Client: The target is a DUF1788 domain-containing protein: MTQDDWKWKIGEAITRIQTRYDFIGRKTGVPFLAVVYPFFAEMAVLREWHTQTRALQPDIDVKAIDVLAVTQSVLSDLGEDNVVESLNDEEWGTSAREDLNRLWVSAIADEVRLKMMEESPGKPVLSIEHISALYPASGPWDVMQRLWNDAELSLDCPVIVLIPGTLTGARHYRFLDKRDEFMYRGDLL

The starting minibinder is: MTKKELIQEIEDWLDEVLKKNDELDDAIKNAKSKEERKKALKEKLRFLKEVQPTFEKYQKAYEKAKN

Folding the sequences together gives this model.
Amino acid sequence: MTQDDWKWKIGEAITRIQTRYDFIGRKTGVPFLAVVYPFFAEMAVLREWHTQTRALQPDIDVKAIDVLAVTQSVLSDLGEDNVVESLNDEEWGTSAREDLNRLWVSAIADEVRLKMMEESPGKPVLSIEHISALYPASGPWDVMQRLWNDAELSLDCPVIVLIPGTLTGARHYRFLDKRDEFMYRGDLL
Amino acid sequence: MTKKELIQEIEDWLDEVLKKNDELDDAIKNAKSKEERKKALKEKLRFLKEVQPTFEKYQKAYEKAKN
């Protein structure tokens, strides 16, 4: 993907939000639109995304989930020692990798729930940003799976997932060019 | 440093991060006591905390680098 190919993807995502709001991800039963862009372009991608989404207000209210801020808050609010004690209380058969993955994705799901409870002046959209913060412990598919399988969370708006990586097929991407993921459900750009 | 050279450096760094993470996961898995496992978990959390700001430093460096 060339340096400028991601600009058309941002434009396409915005167009779908404006003209196909109720149909994003509908064929697969989830409201996800994943937008895959080169990891080295992330600052430019997010700057353009914020410019474009800000211009949608007030008709469309794009609510950002900053994954970096969320993961940092978990460690800051609970403290390293409390997180370690909680993980160390797991029984012997539980892997630390799986437990840490659950820690991060649960915190993100909590933030999504809080954002969905907020009042919107227009139609809400969720934007999951800075997802590179999960590397290497977790990844974008873990987040999407958690959000879809959460019994207390009803996703009734589009969820745009900004993923640094490379498309490797119609339903495949490589997160940060290091982890292959297959996107069973949702739309992929 | 050129943008191409910086991209290669970031990719190499991502490999080193994954390798170190695997070593930390092995240390947790191979721990022989709850105290040893606790120490290994603390090391992994501290490592992950160090990785996050490094992404931003590389992204800023990439924007400033020449083609």

Consultant: All structures and binding effects here are predicted from modelled interfaces, not measured.

Client: The binder's F55, in helix 2, rests against the target's S132, Y135 and L176. Verdict on F55L?

Consultant: Strongly detrimental, as predicted against the start. No reliable binding pose emerges. Leucine is still hydrophobic, but probably too small to fill the aromatic ring's place.

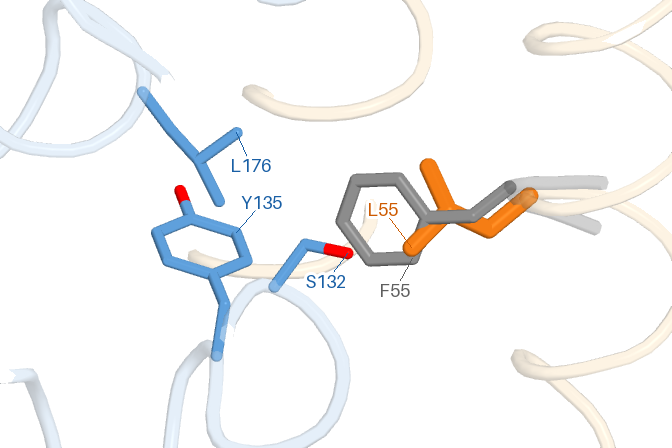
F55L is laid onto the earlier pose beside S132, Y135 and L176, with the old side chain gray, the new one orange and target residues blue. The close-ups each come from a single predicted structure, whose polar contacts are dashed; the description keeps to bonds found in a majority of the models.

Client: The binder's D25 grazes the target's R97, while K38 and R46 form salt bridges with its E85 and E80. Would D25E, K38V and R46S together improve predicted binding?

Consultant: No, a large step backward. V38 touches the target's V84, but E25 and S46 find no steady partner, and hydrogen bonds to its L87 and N88 are lost. Giving up the salt bridges plausibly hurts, though no mutation is isolated.

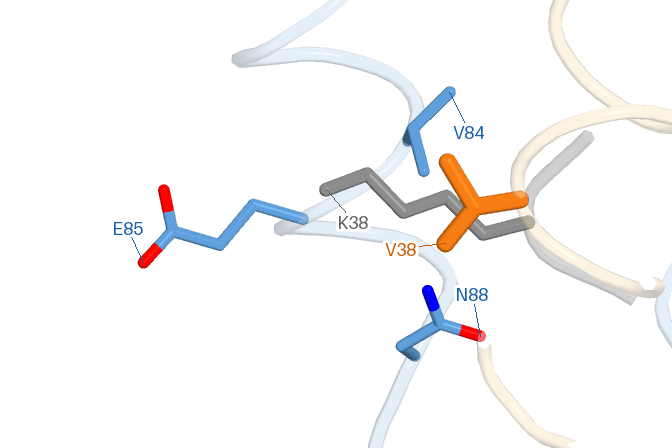
K38V is shown with the target's V84, E85 and N88.

Client: L14, in binder helix 1, nestles among the target's Y135, L176 and K178, its backbone hydrogen-bonding to Y135. Is L14F better than the working design?

Consultant: No, it is predicted to be far worse, with no dependable pose. This niche seems too tight for a rigid ring.

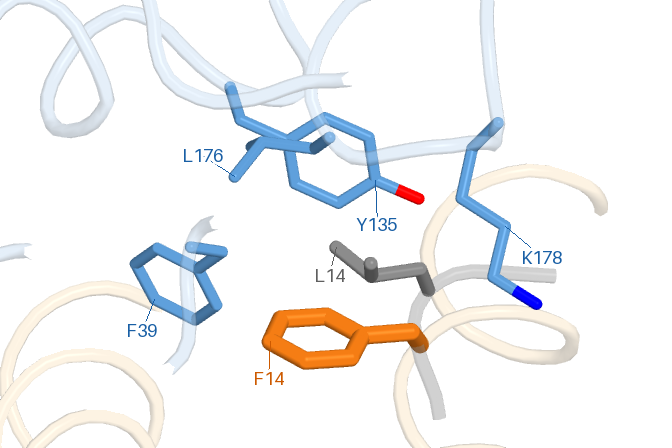
L14F is shown with the target's F39, Y135, L176 and K178.

Client: The binder's R37 hydrogen-bonds to the target's N88 and L87 backbone, K44 touches its L100, and F55 meets its Y135 patch. Verdict on R37L, K44D and F55L?

Consultant: Heavily detrimental in the prediction, and the placement is uncertain. F55L does that alone, so the other mutations cannot be judged.

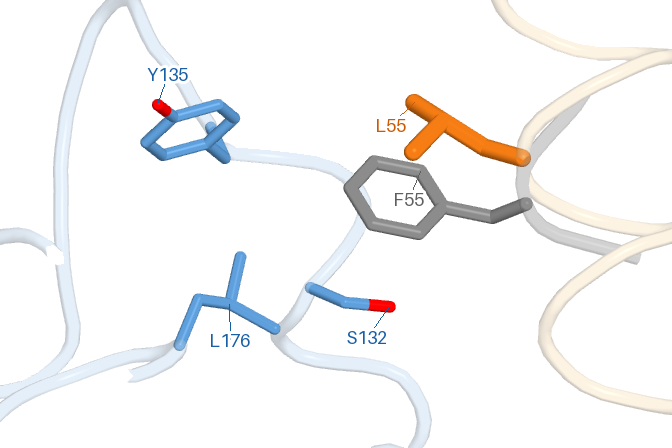
F55L is overlaid on the earlier pose near the target's S132, Y135 and L176.

Client: The binder's N21 touches the target's P136, K42 its V84, and Q59 its F39, E42 and M43. Is a mutant with N21V, K42R and Q59E predicted to improve things?

Consultant: No, a major step backward, without a convincing pose. Q59E may bring repulsion from the target's E42, but the blame could lie with any of the three.

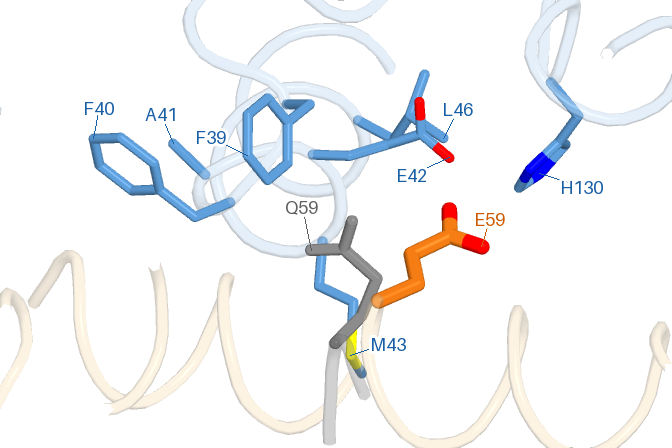
Q59E is overlaid on the earlier pose near the target's F39, E42, M43 and H130.

Client: The binder's L14 fills its niche, I28 has no steady contact, and K34 touches the target's W92 while its backbone bonds to N88. Do L14Y, I28L and K34L beat the working design?

Consultant: No, they are predicted to fall far behind, with no settled pose. Tyrosine may crowd the niche as phenylalanine seems to, though its companions could contribute.

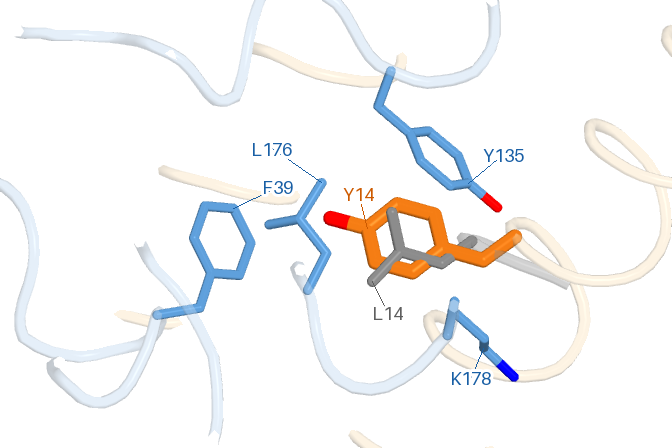
L14Y is shown with the target's F39, Y135, L176 and K178.

Client: The binder's E11 lies near the target's similarly charged D177, and its backbone bonds to K178. Verdict on E11Q?

Consultant: Neutral in the prediction, so E11 stays. Glutamine keeps the backbone bond and adds a side-chain hydrogen bond to K178. Relief from repulsion may be offset by weaker attraction to that lysine.

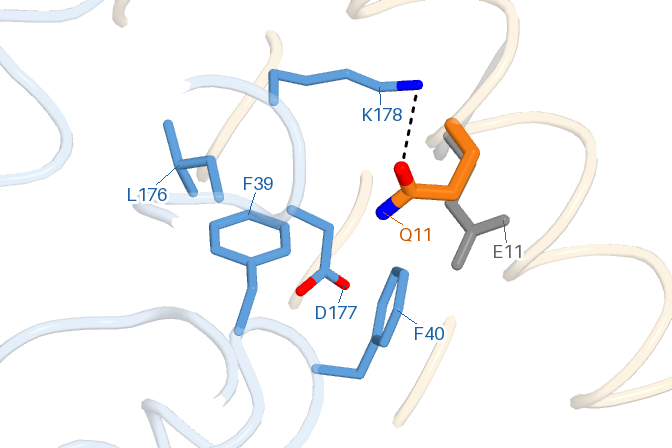
E11Q is shown with the target's F39, D177 and K178.

Client: The binder's D25 skims the target's R97, K42 meets its V84, and K49 touches its L75 and pairs with E80. Would D25E, K42F and K49A improve predicted binding?

Consultant: No, a big step backward, and no trustworthy pose results. Removing lysines beside an acidic stretch of the target may be responsible, but the effects cannot be separated.

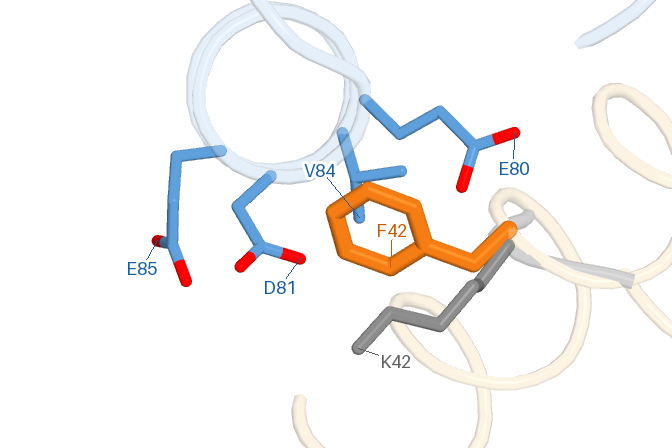
K42F is overlaid on the earlier pose near the target's E80, D81, V84 and E85.

Client: The binder's K34 lies against the target's W92, with that backbone bond to N88. Is K34H an improvement?

Consultant: No, it is predicted to be much worse, with no reliable placement. Histidine is shorter and mostly uncharged, which may suit this acidic loop poorly.

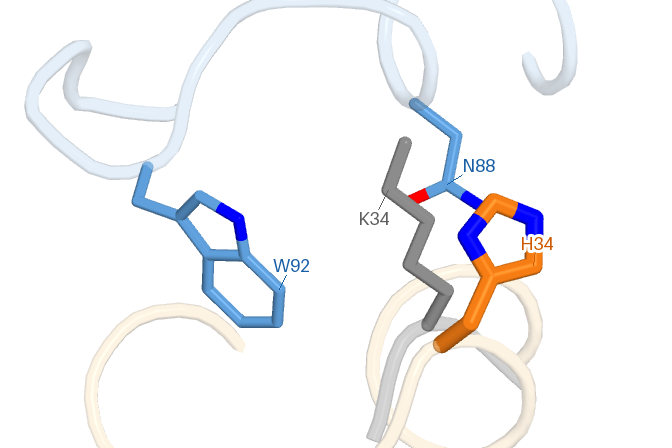
K34H is overlaid on the earlier pose beside the target's N88 and W92.

Client: E56, in binder helix 2, has no steady target contact. Verdict on E56K?

Consultant: Beneficial in the prediction, and this becomes the working design. K56 hydrogen-bonds to the target's H130. The binder's Q52 trades its bonds to the target's T71 and A133 for one to the S132 backbone. Removing a negative charge near the target's E42 may explain the gain.

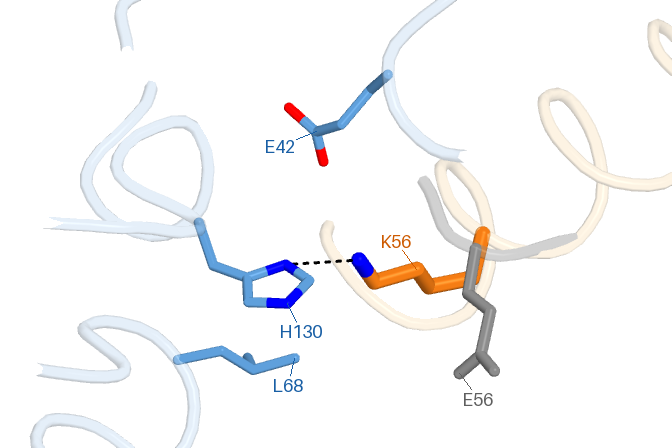
E56K is shown with the target's E42, L68 and H130.

Client: Starting from that binder K56, bonded to the target's H130, is K56W predicted to do better?

Consultant: No, roughly equal, so lysine stays. Tryptophan leans on the target's M43 and H130. Since such different residues perform alike, shedding glutamate may matter more than the hydrogen bond.

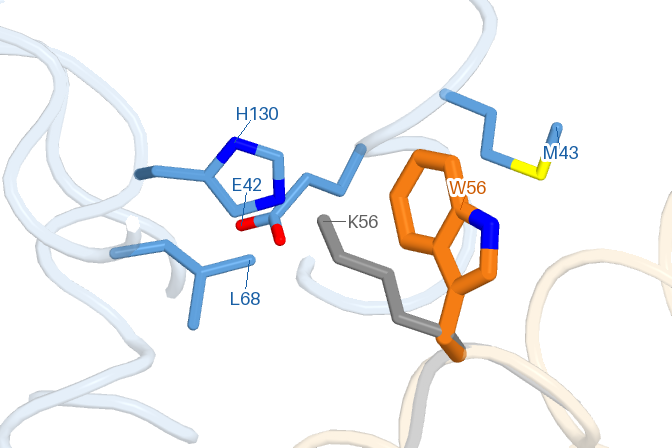
K56W is shown with the target's E42, M43 and H130.

Client: The binder's V17 touches the target's Y135 and P136, K44 now only brushes its R97 and L100, and P53 has no steady partner. Are V17A, K44L and P53K an improvement?

Consultant: Yes, a predicted improvement, and all three carry forward. A17 makes only light contact, L44 lies against the target's R97, and K53 stays free. The binder's N21 gains a hydrogen bond to R97, and its F47 reaches the target's P136. Replacing proline may steady helix 2, and leucine avoids a like charge beside R97, but no single mutation can take the credit.

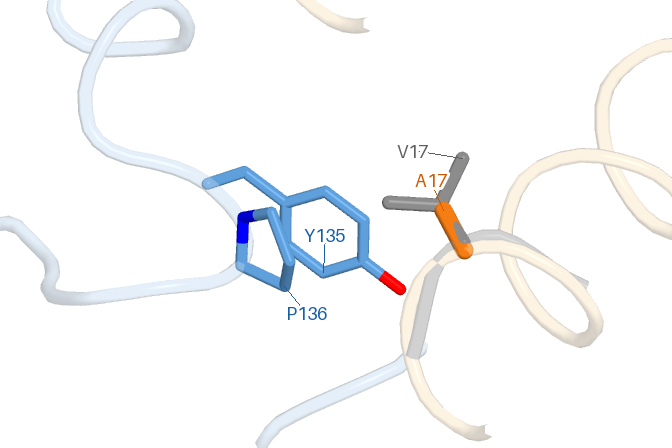
V17A is shown with the target's Y135 and P136.

Client: The binder's K60 rests on the target's M43. Verdict on K60Q?

Consultant: Predicted neutral, so K60 remains. Glutamine keeps the contact, which apparently needs no charge.

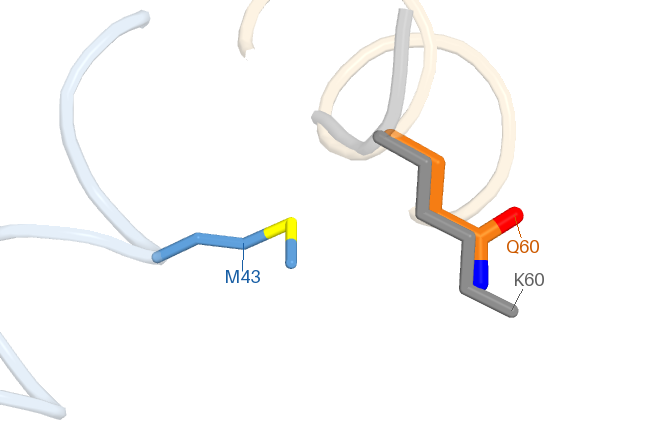
K60Q is shown with the target's M43.

Client: The binder's K34 now meets the target's N88 and E90, and L48 its W104, P136 and A137. The binder's Q52 touches the target's L68 and again bonds to T71 and the A133 backbone. Would K34W, L48A and Q52L improve predicted binding?

Consultant: No, a large step backward. W34 lies against the target's N88 and W92. A48 loses steady contact, and L52 touches the target's L68 and A133 without hydrogen bonds. New contacts around its A96 and R97 evidently do not compensate, though each mutation's share is unknown.

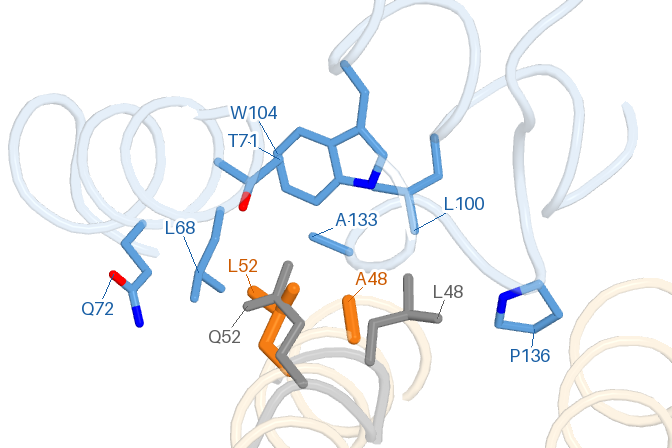
Q52L and L48A are shown with the target's L68, T71, W104, A133 and P136.

Client: With the binder's K34 still beside the target's N88 and E90, is K34R better than the working design?

Consultant: No, it is predicted to be on par, so lysine stays. Arginine keeps the bond to N88 and adds one to that residue's backbone, while some contacts with the target's R97 and P136 fade. Alongside the histidine result, this suggests a preference for long, positive side chains.

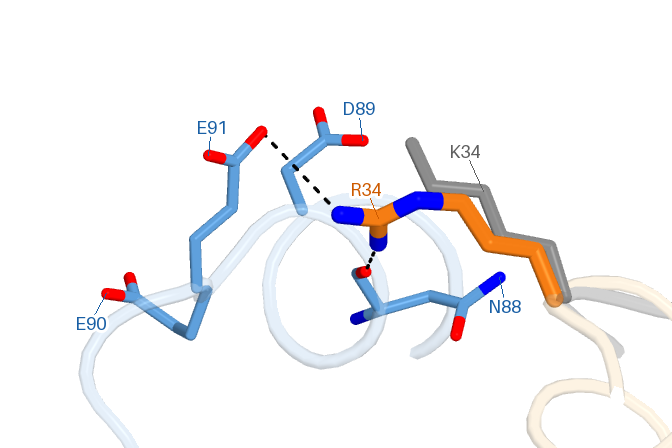
K34R is shown with the target's N88, D89 and E90.

Client: Which design is best overall?

Consultant: The one carrying V17A, K44L, P53K and E56K. It is predicted to bind far better than the start, with a confidently modelled interface: MTKKELIQEIEDWLDEALKKNDELDDAIKNAKSKEERKKALKELLRFLKEVQKTFKKYQKAYEKAKN

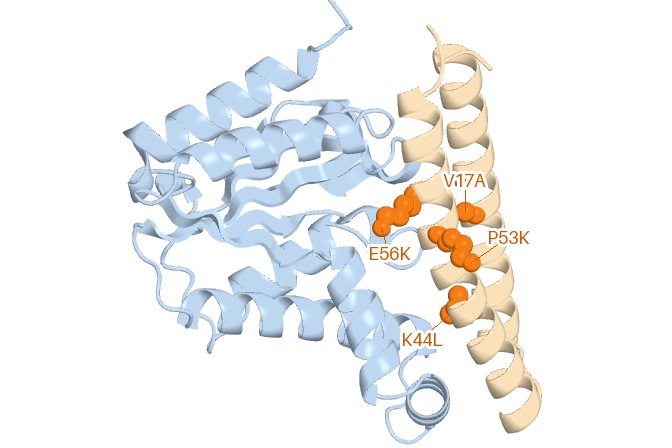
The final complex shows the target in pale blue, the binder in pale orange and the changed side chains as orange spheres.

Client: What does this target want from a binder?

Consultant: The predictions favor leucine at binder position 14 and phenylalanine at 55, against the target's Y135 and L176 region, and lysine or arginine at 34 beside its N88. They also favor lysine or tryptophan over glutamate at 56, and A17, L44 and K53 as a set. Glutamine is tolerated at 11 and 60.

Less certainly, since these positions change only in groups, they favor keeping the binder's hydrophobic L48, hydrogen-bonding R37, Q52 and Q59, and positive K38 and K49 opposite the target's E85 and E80. The changes to avoid are rings at 14 or 34, shrinking 55 to leucine, and probably stripping positive charge from the face that meets the target's acidic stretch.